# A nanobody against the anti-sigma F factor antagonist

Target, the anti-sigma F factor antagonist from a Clostridiales bacterium: MGIYRVEEAVDLLTDNKRKGDILIVGLSGELDHHHSAEVRDALDRLLDDPSIRHMILNLRHLHFMDSSGIGVFMGRYKTIHKRGGQFSIANINSQLARILEMSGLYRILKVYDTVEQAIDGIRGESE

Starting nanobody (VHH): QVQLVESGGGLVQAGGSLRLSCAASGSIDDILWMGWYRQAPGKQRELVAAIYLNGSIEYGDFVKGRFTISRGNAKNTVYLQMNSLSVEDTAVYYCAALVLYGDKDVDKYWGQGTQVTVSS

Co-folded model of the target and the binder:
């Protein structure tokens, strides 16, 4: 039985990737209160694997986010933090940068220009 | 749904010390950060100190080692120890917190503020 929803395949989660204990997930489109529960559930299913210690969200194609998106980020941050790992985001645009600044979360959320820099940040910290 | 209650403000001579405290109460799942801002008459509100969920601490540039933020033994309580106070530290000091609910909702809360007055 195929349990495959077109919405999940098309707009919100893209190209999941594993590099050892690092999970890299792309988000695309819009992360708002209409989509936040679905994105939360999908990310949590990916994080069910306890061998995942670190997470990077690639936001290159995320064009819009509201405050419900902050909750999605912070919930997964807590999960990763409990495992002793790093939660990072990469490729944010100026709107997302302003939202993070206004919420006062730049001291908690590690933000990188690229996914490769985020990987380098994790490798340097965990050694 | 969160109340922030400050105490410890008052009048102090220059060179003196004060200790502010803030307790958060109400429906609280996780405090993402908690700390202190201040506002002097005619000036913008500015960060004094904050403690973040990951344990990191931030101070405003003007603090220069004179103030120390710490967590209390009581849950959801922070203190601000202010030493070597000068007239320029006269302001209303506000407790603030950013709270995460149920891994989905984020809200910022402010206390009513406590006056600190430093006399020369």
């Amino acid at each position: 039985m195929g349990i495959y929803r077109v919405e999940e395949a098309v707009d919100l989660l893209t190209d999941n990737k594993r590099k050892g204990d690092i999970l890299i997930v792309g988000l695309s489109g819009e992360l708002d209160h209409h989509h936040s529960a679905e994105v939360r559930d999908a990310l949590d299913r990916l994080l069910d694997d306890p061998s995942i210690r670190h997470m990077i969200l690639n936001l290159r194609h995320l064009h819009f986010m509201d405050s419900s998106g902050i909750g999605v980020f912070m919930g997964r941050y807590k999960t990763i933090h409990k495992r002793g790992g790093q939660f990072s985001i990469a490729n944010i645009n100026s709107q997302l940068a302003r939202i993070l600044e206004m919420s006062g979360l730049y001291r908690i959320l590690k933000v990188y220009d690229t996914v490769e820099q985020a990987i380098d940040g994790i490798r340097g910290e965990s050694e | 749904q969160v109340q922030l209650v400050e105490s410890g403000g008052g009048l102090v001579q220059a060179g003196g010390s004060l200790r502010l405290s803030c307790a958060a109460s109400g429906s609280i799942d996780d405090i993402l950060w908690m700390g202190w801002y201040r506002q002097a008459p005619g000036k913008q509100r500015e960060l004094v100190a904050a403690i973040y969920l990951n344990g990191s601490i931030e101070y405003g540039d003007f603090v220069k080692g004179r103030f120390t933020i710490s967590r209390g033994n009581a849950k959801n309580t922070v203190y601000l120890q202010m030493n070597s106070l000068s007239v320029e530290d006269t302001a209303v000091y506000y407790c603030a917190a950013l709270v995460l609910y149920g891994d989905k909702d984020v809200d910022k809360y402010w206390g009513q503020g406590t006056q600190v007055t430093v006399s020369s």

The site comprised a helical surface of the target, mainly S67 to K78, and the stretch from M102 to I108, where a helix gives way to a loop. The binder's CDR3 lay mostly along the helical surface, CDR2 met target Y77, R107 and I108, and CDR1 reached both regions. Numbering is sequential along each chain and follows no antibody scheme.

However plausible, the structures and binding effects described here were computed, not measured. Each trial made replacements in the parent, meaning the best design up to that point.

## CDR2 at R107, CDR3 at I70

Had the binder taken on E58V+V106I, the predicted result would have been a loss of binding. In CDR2, V58 rested against target R107 as the glutamate had, and in CDR3, I106 kept the valine's contact with target I70. Elsewhere, binder N54 lost its hydrogen bond to the target's R107 backbone, while binder Y52 gained one to the target's G104 backbone. Neither replacement could be blamed individually.

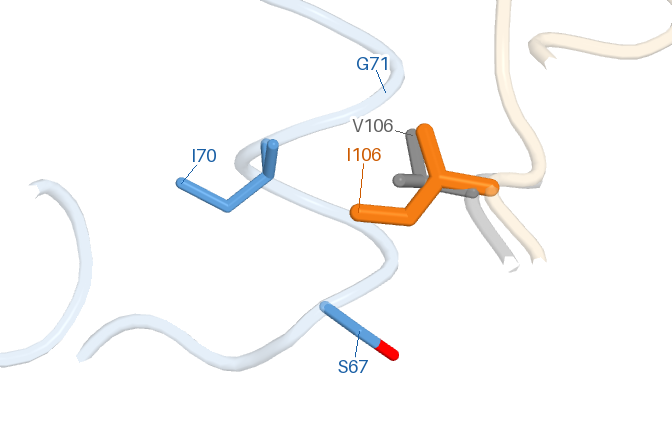
V106I beside target S67, I70 and G71, with the old side chain in gray, the new one in orange and target residues in blue. The close-ups each come from a single predicted structure, whose polar contacts are dashed; the text counts only contacts that most of the models share.

The computed outcome for I57L, set against the parent, was a wash. The backbone of binder I57 had hydrogen-bonded to target R107, whereas L57 only grazed that residue. The bond apparently mattered little, and the parent was retained.

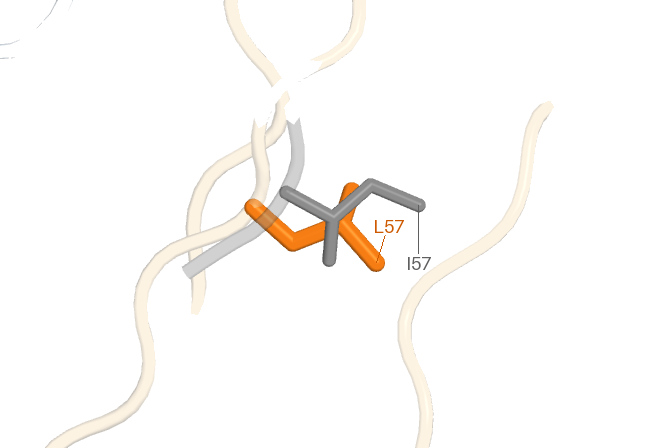
I57L, with no target residue near enough to be drawn.

## The helix from M74 to K78 and the adjoining loop

As a variant of the parent, L53W+L100Y was predicted to be a weaker binder. L53 in CDR2 had lain against target Y77, and L100 in CDR3 against target M74. The variant could not be placed reliably on the target, so its contacts were unknown. One or both aromatic rings may have been too bulky for a space that had held leucine.

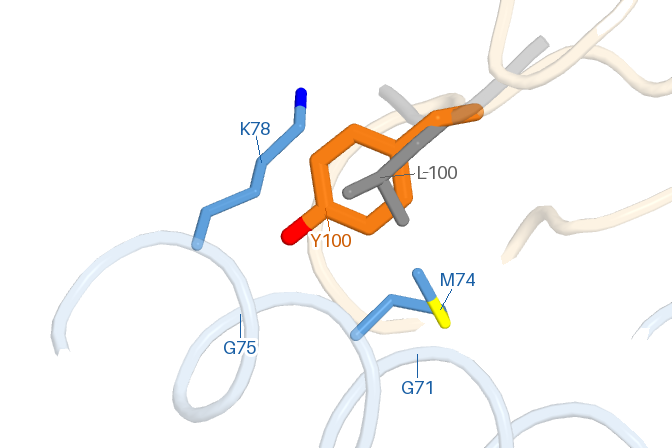
L100Y with target G71, M74, G75 and K78.

With N54D+L100N, the binder was expected to suffer a large loss of binding. Binder N54 had hydrogen-bonded to the target's R107 backbone and binder L100 had covered target M74, but the variant had no dependable binding geometry. Aspartate lacks asparagine's hydrogen bond donor, and asparagine is a poor partner for a greasy methionine, so either replacement could have contributed.

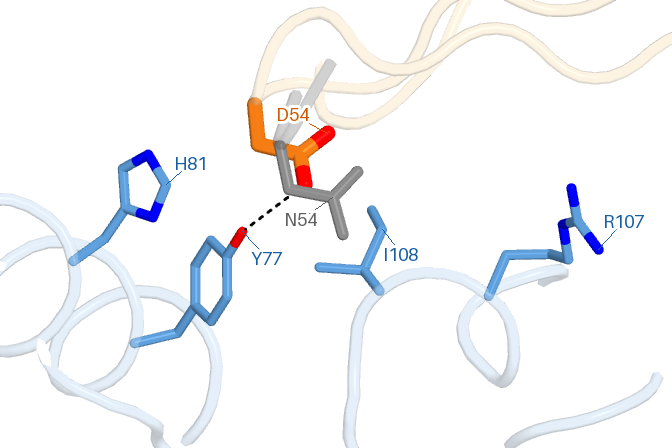
N54D with target Y77, H81, R107 and I108.

For D30Q, the modelled outcome relative to the parent was a large loss. D30 in CDR1 had leaned on target K78 and formed a salt bridge with it, and with glutamine there the complex became uncertain. Glutamine is longer and neutral, which suggested that the charge pairing was an important anchor.

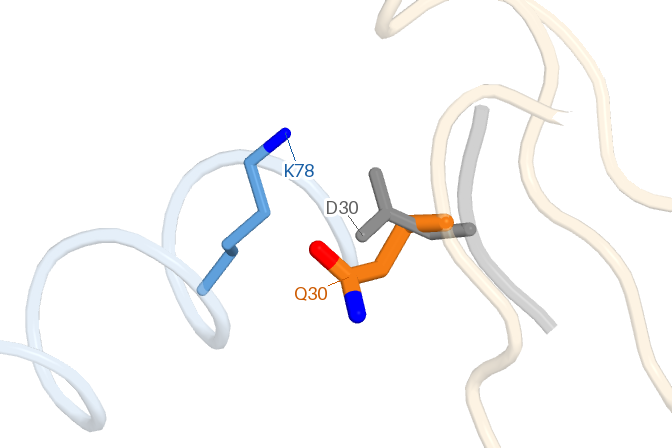
D30Q beside target K78.

## CDR2 between Y77 and I108

The variant L53I+S56N was predicted to bind more strongly than the parent, and it became the new parent. The contact at binder position 53 moved from target Y77 to I108, pairing branched aliphatic side chains. Binder S56 had hardly reached target R107, but the longer N56 hydrogen-bonded to its backbone. Binder L32 meanwhile lost contact with target L105. Either replacement, or both, could have produced the gain.

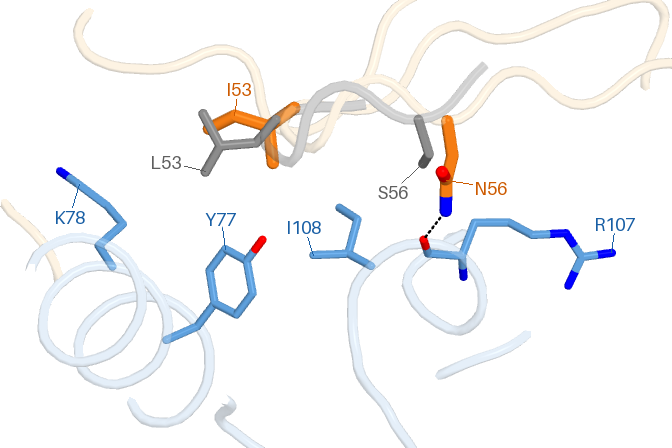
L53I+S56N with target Y77, K78, R107 and I108.

Had the binder adopted I53F, the computed result would have been weaker binding. Binder I53 had touched target I108, and F53 reached both I108 and Y77, so lost contact did not explain the outcome. A rigid ring may simply have fitted less comfortably than an aliphatic side chain.

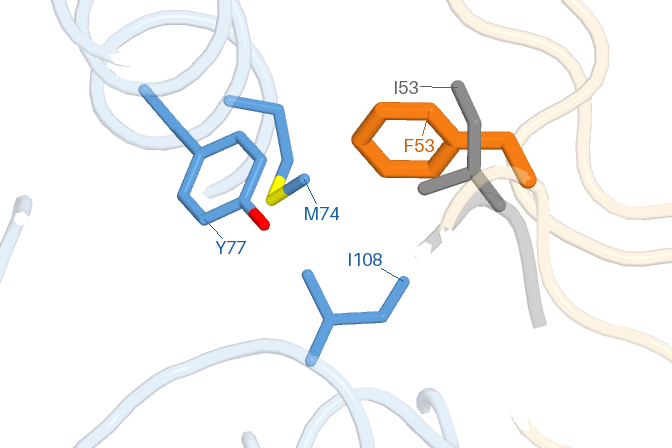
I53F with target M74, Y77 and I108.

## CDR1 at K78, CDR3 at I70

The predicted outcome for D30Q+V106I, compared with the parent, was a large loss. The parent had paired its D30 with target K78 and its V106 with target I70, while the variant yielded no trustworthy complex. D30Q alone had been similarly damaging in the earlier parent, so removing the salt bridge was probably enough to account for this.

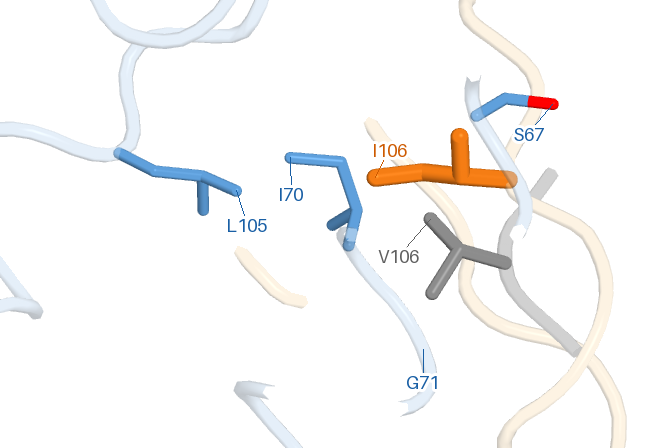
V106I with target S67, I70, G71 and L105.

## CDR2 around R107

As a variant of the parent, E58R was modelled as a roughly equal binder, and it was not carried forward. In this parent, E58 both lay against target R107 and formed a salt bridge with it, whereas R58 kept only the close contact. Since reversing the charge made little difference, this salt bridge seemed dispensable.

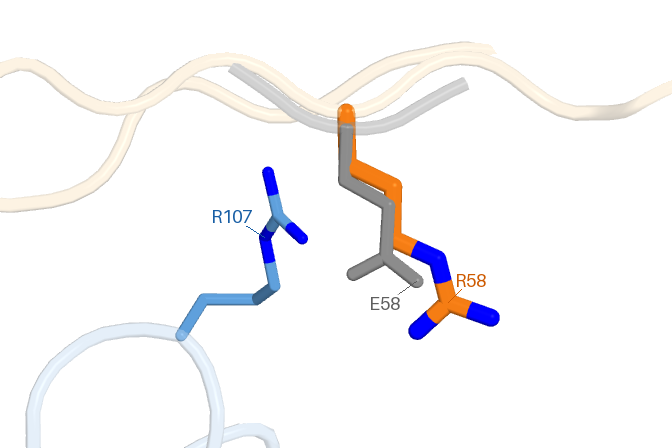
E58R beside target R107.

Taking on N54W+E58Q was predicted to weaken binding. Binder W54 traded the hydrogen bond to the target's R107 backbone for contact with target Y77 and H81, and binder Q58 stayed against R107 without the salt bridge. Binder N56 also lost its bond to that backbone, and binder I53 left target I108. New contacts from binder L32 to target L105 and binder V106 to target S67 apparently did not make up for the looser hold on the loop.

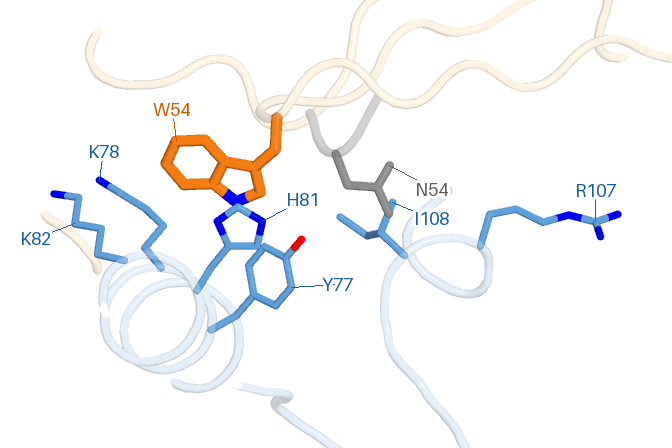
N54W with target Y77, H81, R107 and I108 among its neighbours.

## CDR1 at S103, CDR3 from G75 to K78

For W33Y+D103W, the computed outcome against the parent was a large loss. W33 in CDR1 had touched target S103 and hydrogen-bonded to its backbone. D103 in CDR3 had sat against target G75 and K78, forming a salt bridge with the lysine and bonding through its own backbone to target R76. No reliable arrangement emerged for the variant. Removing an acid beside target K78 was a plausible cause, though its effect could not be separated from that of W33Y.

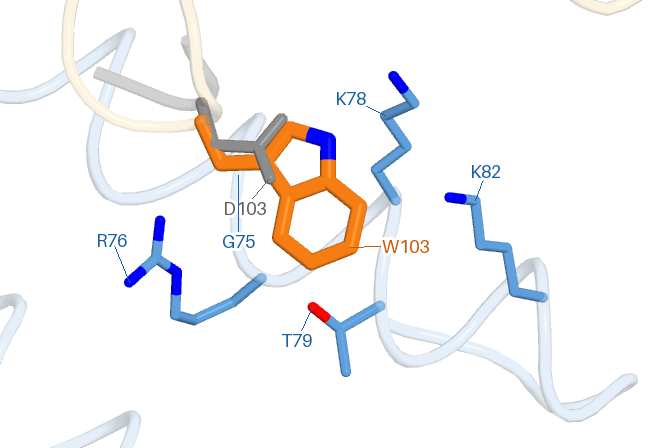
D103W with target G75, R76, K78, T79 and K82.

## CDR2 at R107, CDR3 at S67

The variant E58S was expected to be a stronger binder than the parent, and it took the parent's place. Serine exchanged the glutamate's salt bridge to target R107 for a hydrogen bond. Together with the neutral result for E58R, this suggested that a small polar side chain mattered more here than charge.

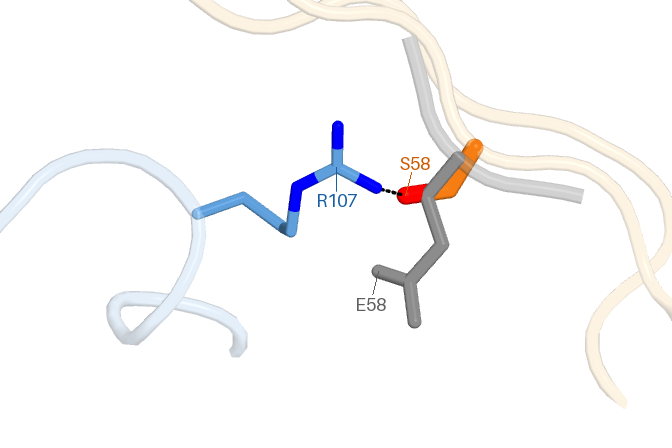
E58S beside target R107.

When the binder took on V99I+D105Y, the predicted result was improved binding, and both CDR3 replacements were carried forward. Position 99 had no consistent target contact before or after, and Y105 only brushed target S67, S68 and G71, as the aspartate had. Nearby, however, binder L100 gained contact with target G71, and binder V106 formed a backbone-to-backbone hydrogen bond with target S67. The benefit may therefore have been indirect, through a better-seated CDR3.

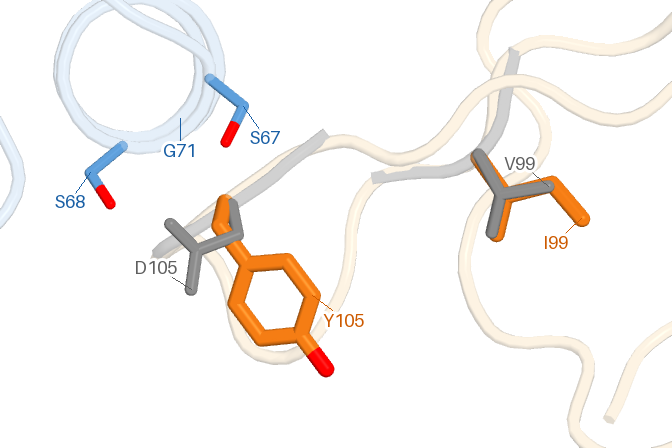
V99I+D105Y with target S67, S68 and G71.

## M74 and the stretch from S103 to I108

The modelled outcome for L32N+Y105H, with the parent as reference, was a loss. L32 in CDR1 had rested on target M74, whereas N32 only skimmed target M74, L105 and I108. Binder H105 settled closer to target S67 than the tyrosine had. Binder W33, L98 and L100 lost contact with target G104, L105 and G71 respectively, although binder Y52 picked up G104. Binder D103 gained a salt bridge with target R76 but approached the like-charged target D44. A polar amide on a hydrophobic patch may have unsettled the interface, but L32N was not tested alone.

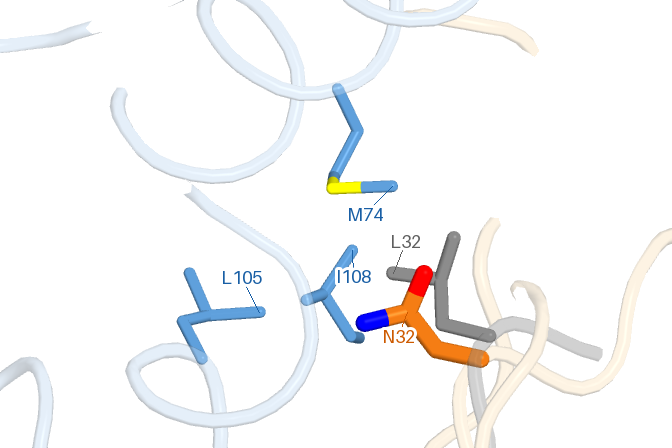
L32N with target M74, L105 and I108.

As a variant of the parent, W33S+Y52D was predicted to be a far weaker binder. Binder W33 had bonded to the target's S103 backbone and covered G104, while Y52 in CDR2 had lain across target R107 and I108. The variant's position on the target was unresolved. Small polar side chains probably could not replace the broad surfaces of these rings.

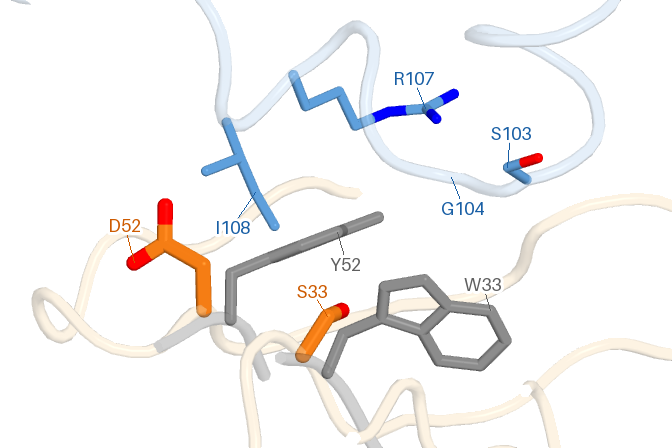
W33S+Y52D with target S103, G104, R107 and I108.

## The whole interface

The best design carried L53I+S56N+E58S+V99I+D105Y. It was predicted to bind far better than the starting nanobody, and its interface was modelled with confidence.

Final sequence: QVQLVESGGGLVQAGGSLRLSCAASGSIDDILWMGWYRQAPGKQRELVAAIYINGNISYGDFVKGRFTISRGNAKNTVYLQMNSLSVEDTAVYYCAALILYGDKYVDKYWGQGTQVTVSS

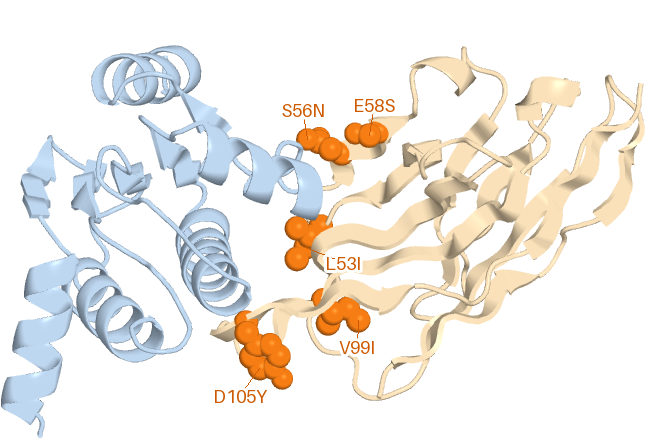
The final complex, with the target in pale blue, the binder in pale orange and the side chains that differ from the start as orange spheres.

Along the target's helical surface, the predictions favored acidic side chains facing K78, most clearly binder D30 and probably D103. They also favored keeping binder L32 and L100 against target M74, with binder V106 close to target S67 and I70.

Around the target's loop, they favored aromatic residues at binder positions 33 and 52 and an aliphatic residue at 53 against target I108. Target R107 was best met by compact, neutral hydrogen-bonding groups, namely binder N54, N56 and S58.

The replacements to avoid were those that removed an acid near target K78, put a ring at binder position 53, displaced binder N54, or exchanged hydrophobic contacts for small polar groups. Of these, only D30Q and I53F were tested alone, so the rest remained inferences from paired replacements.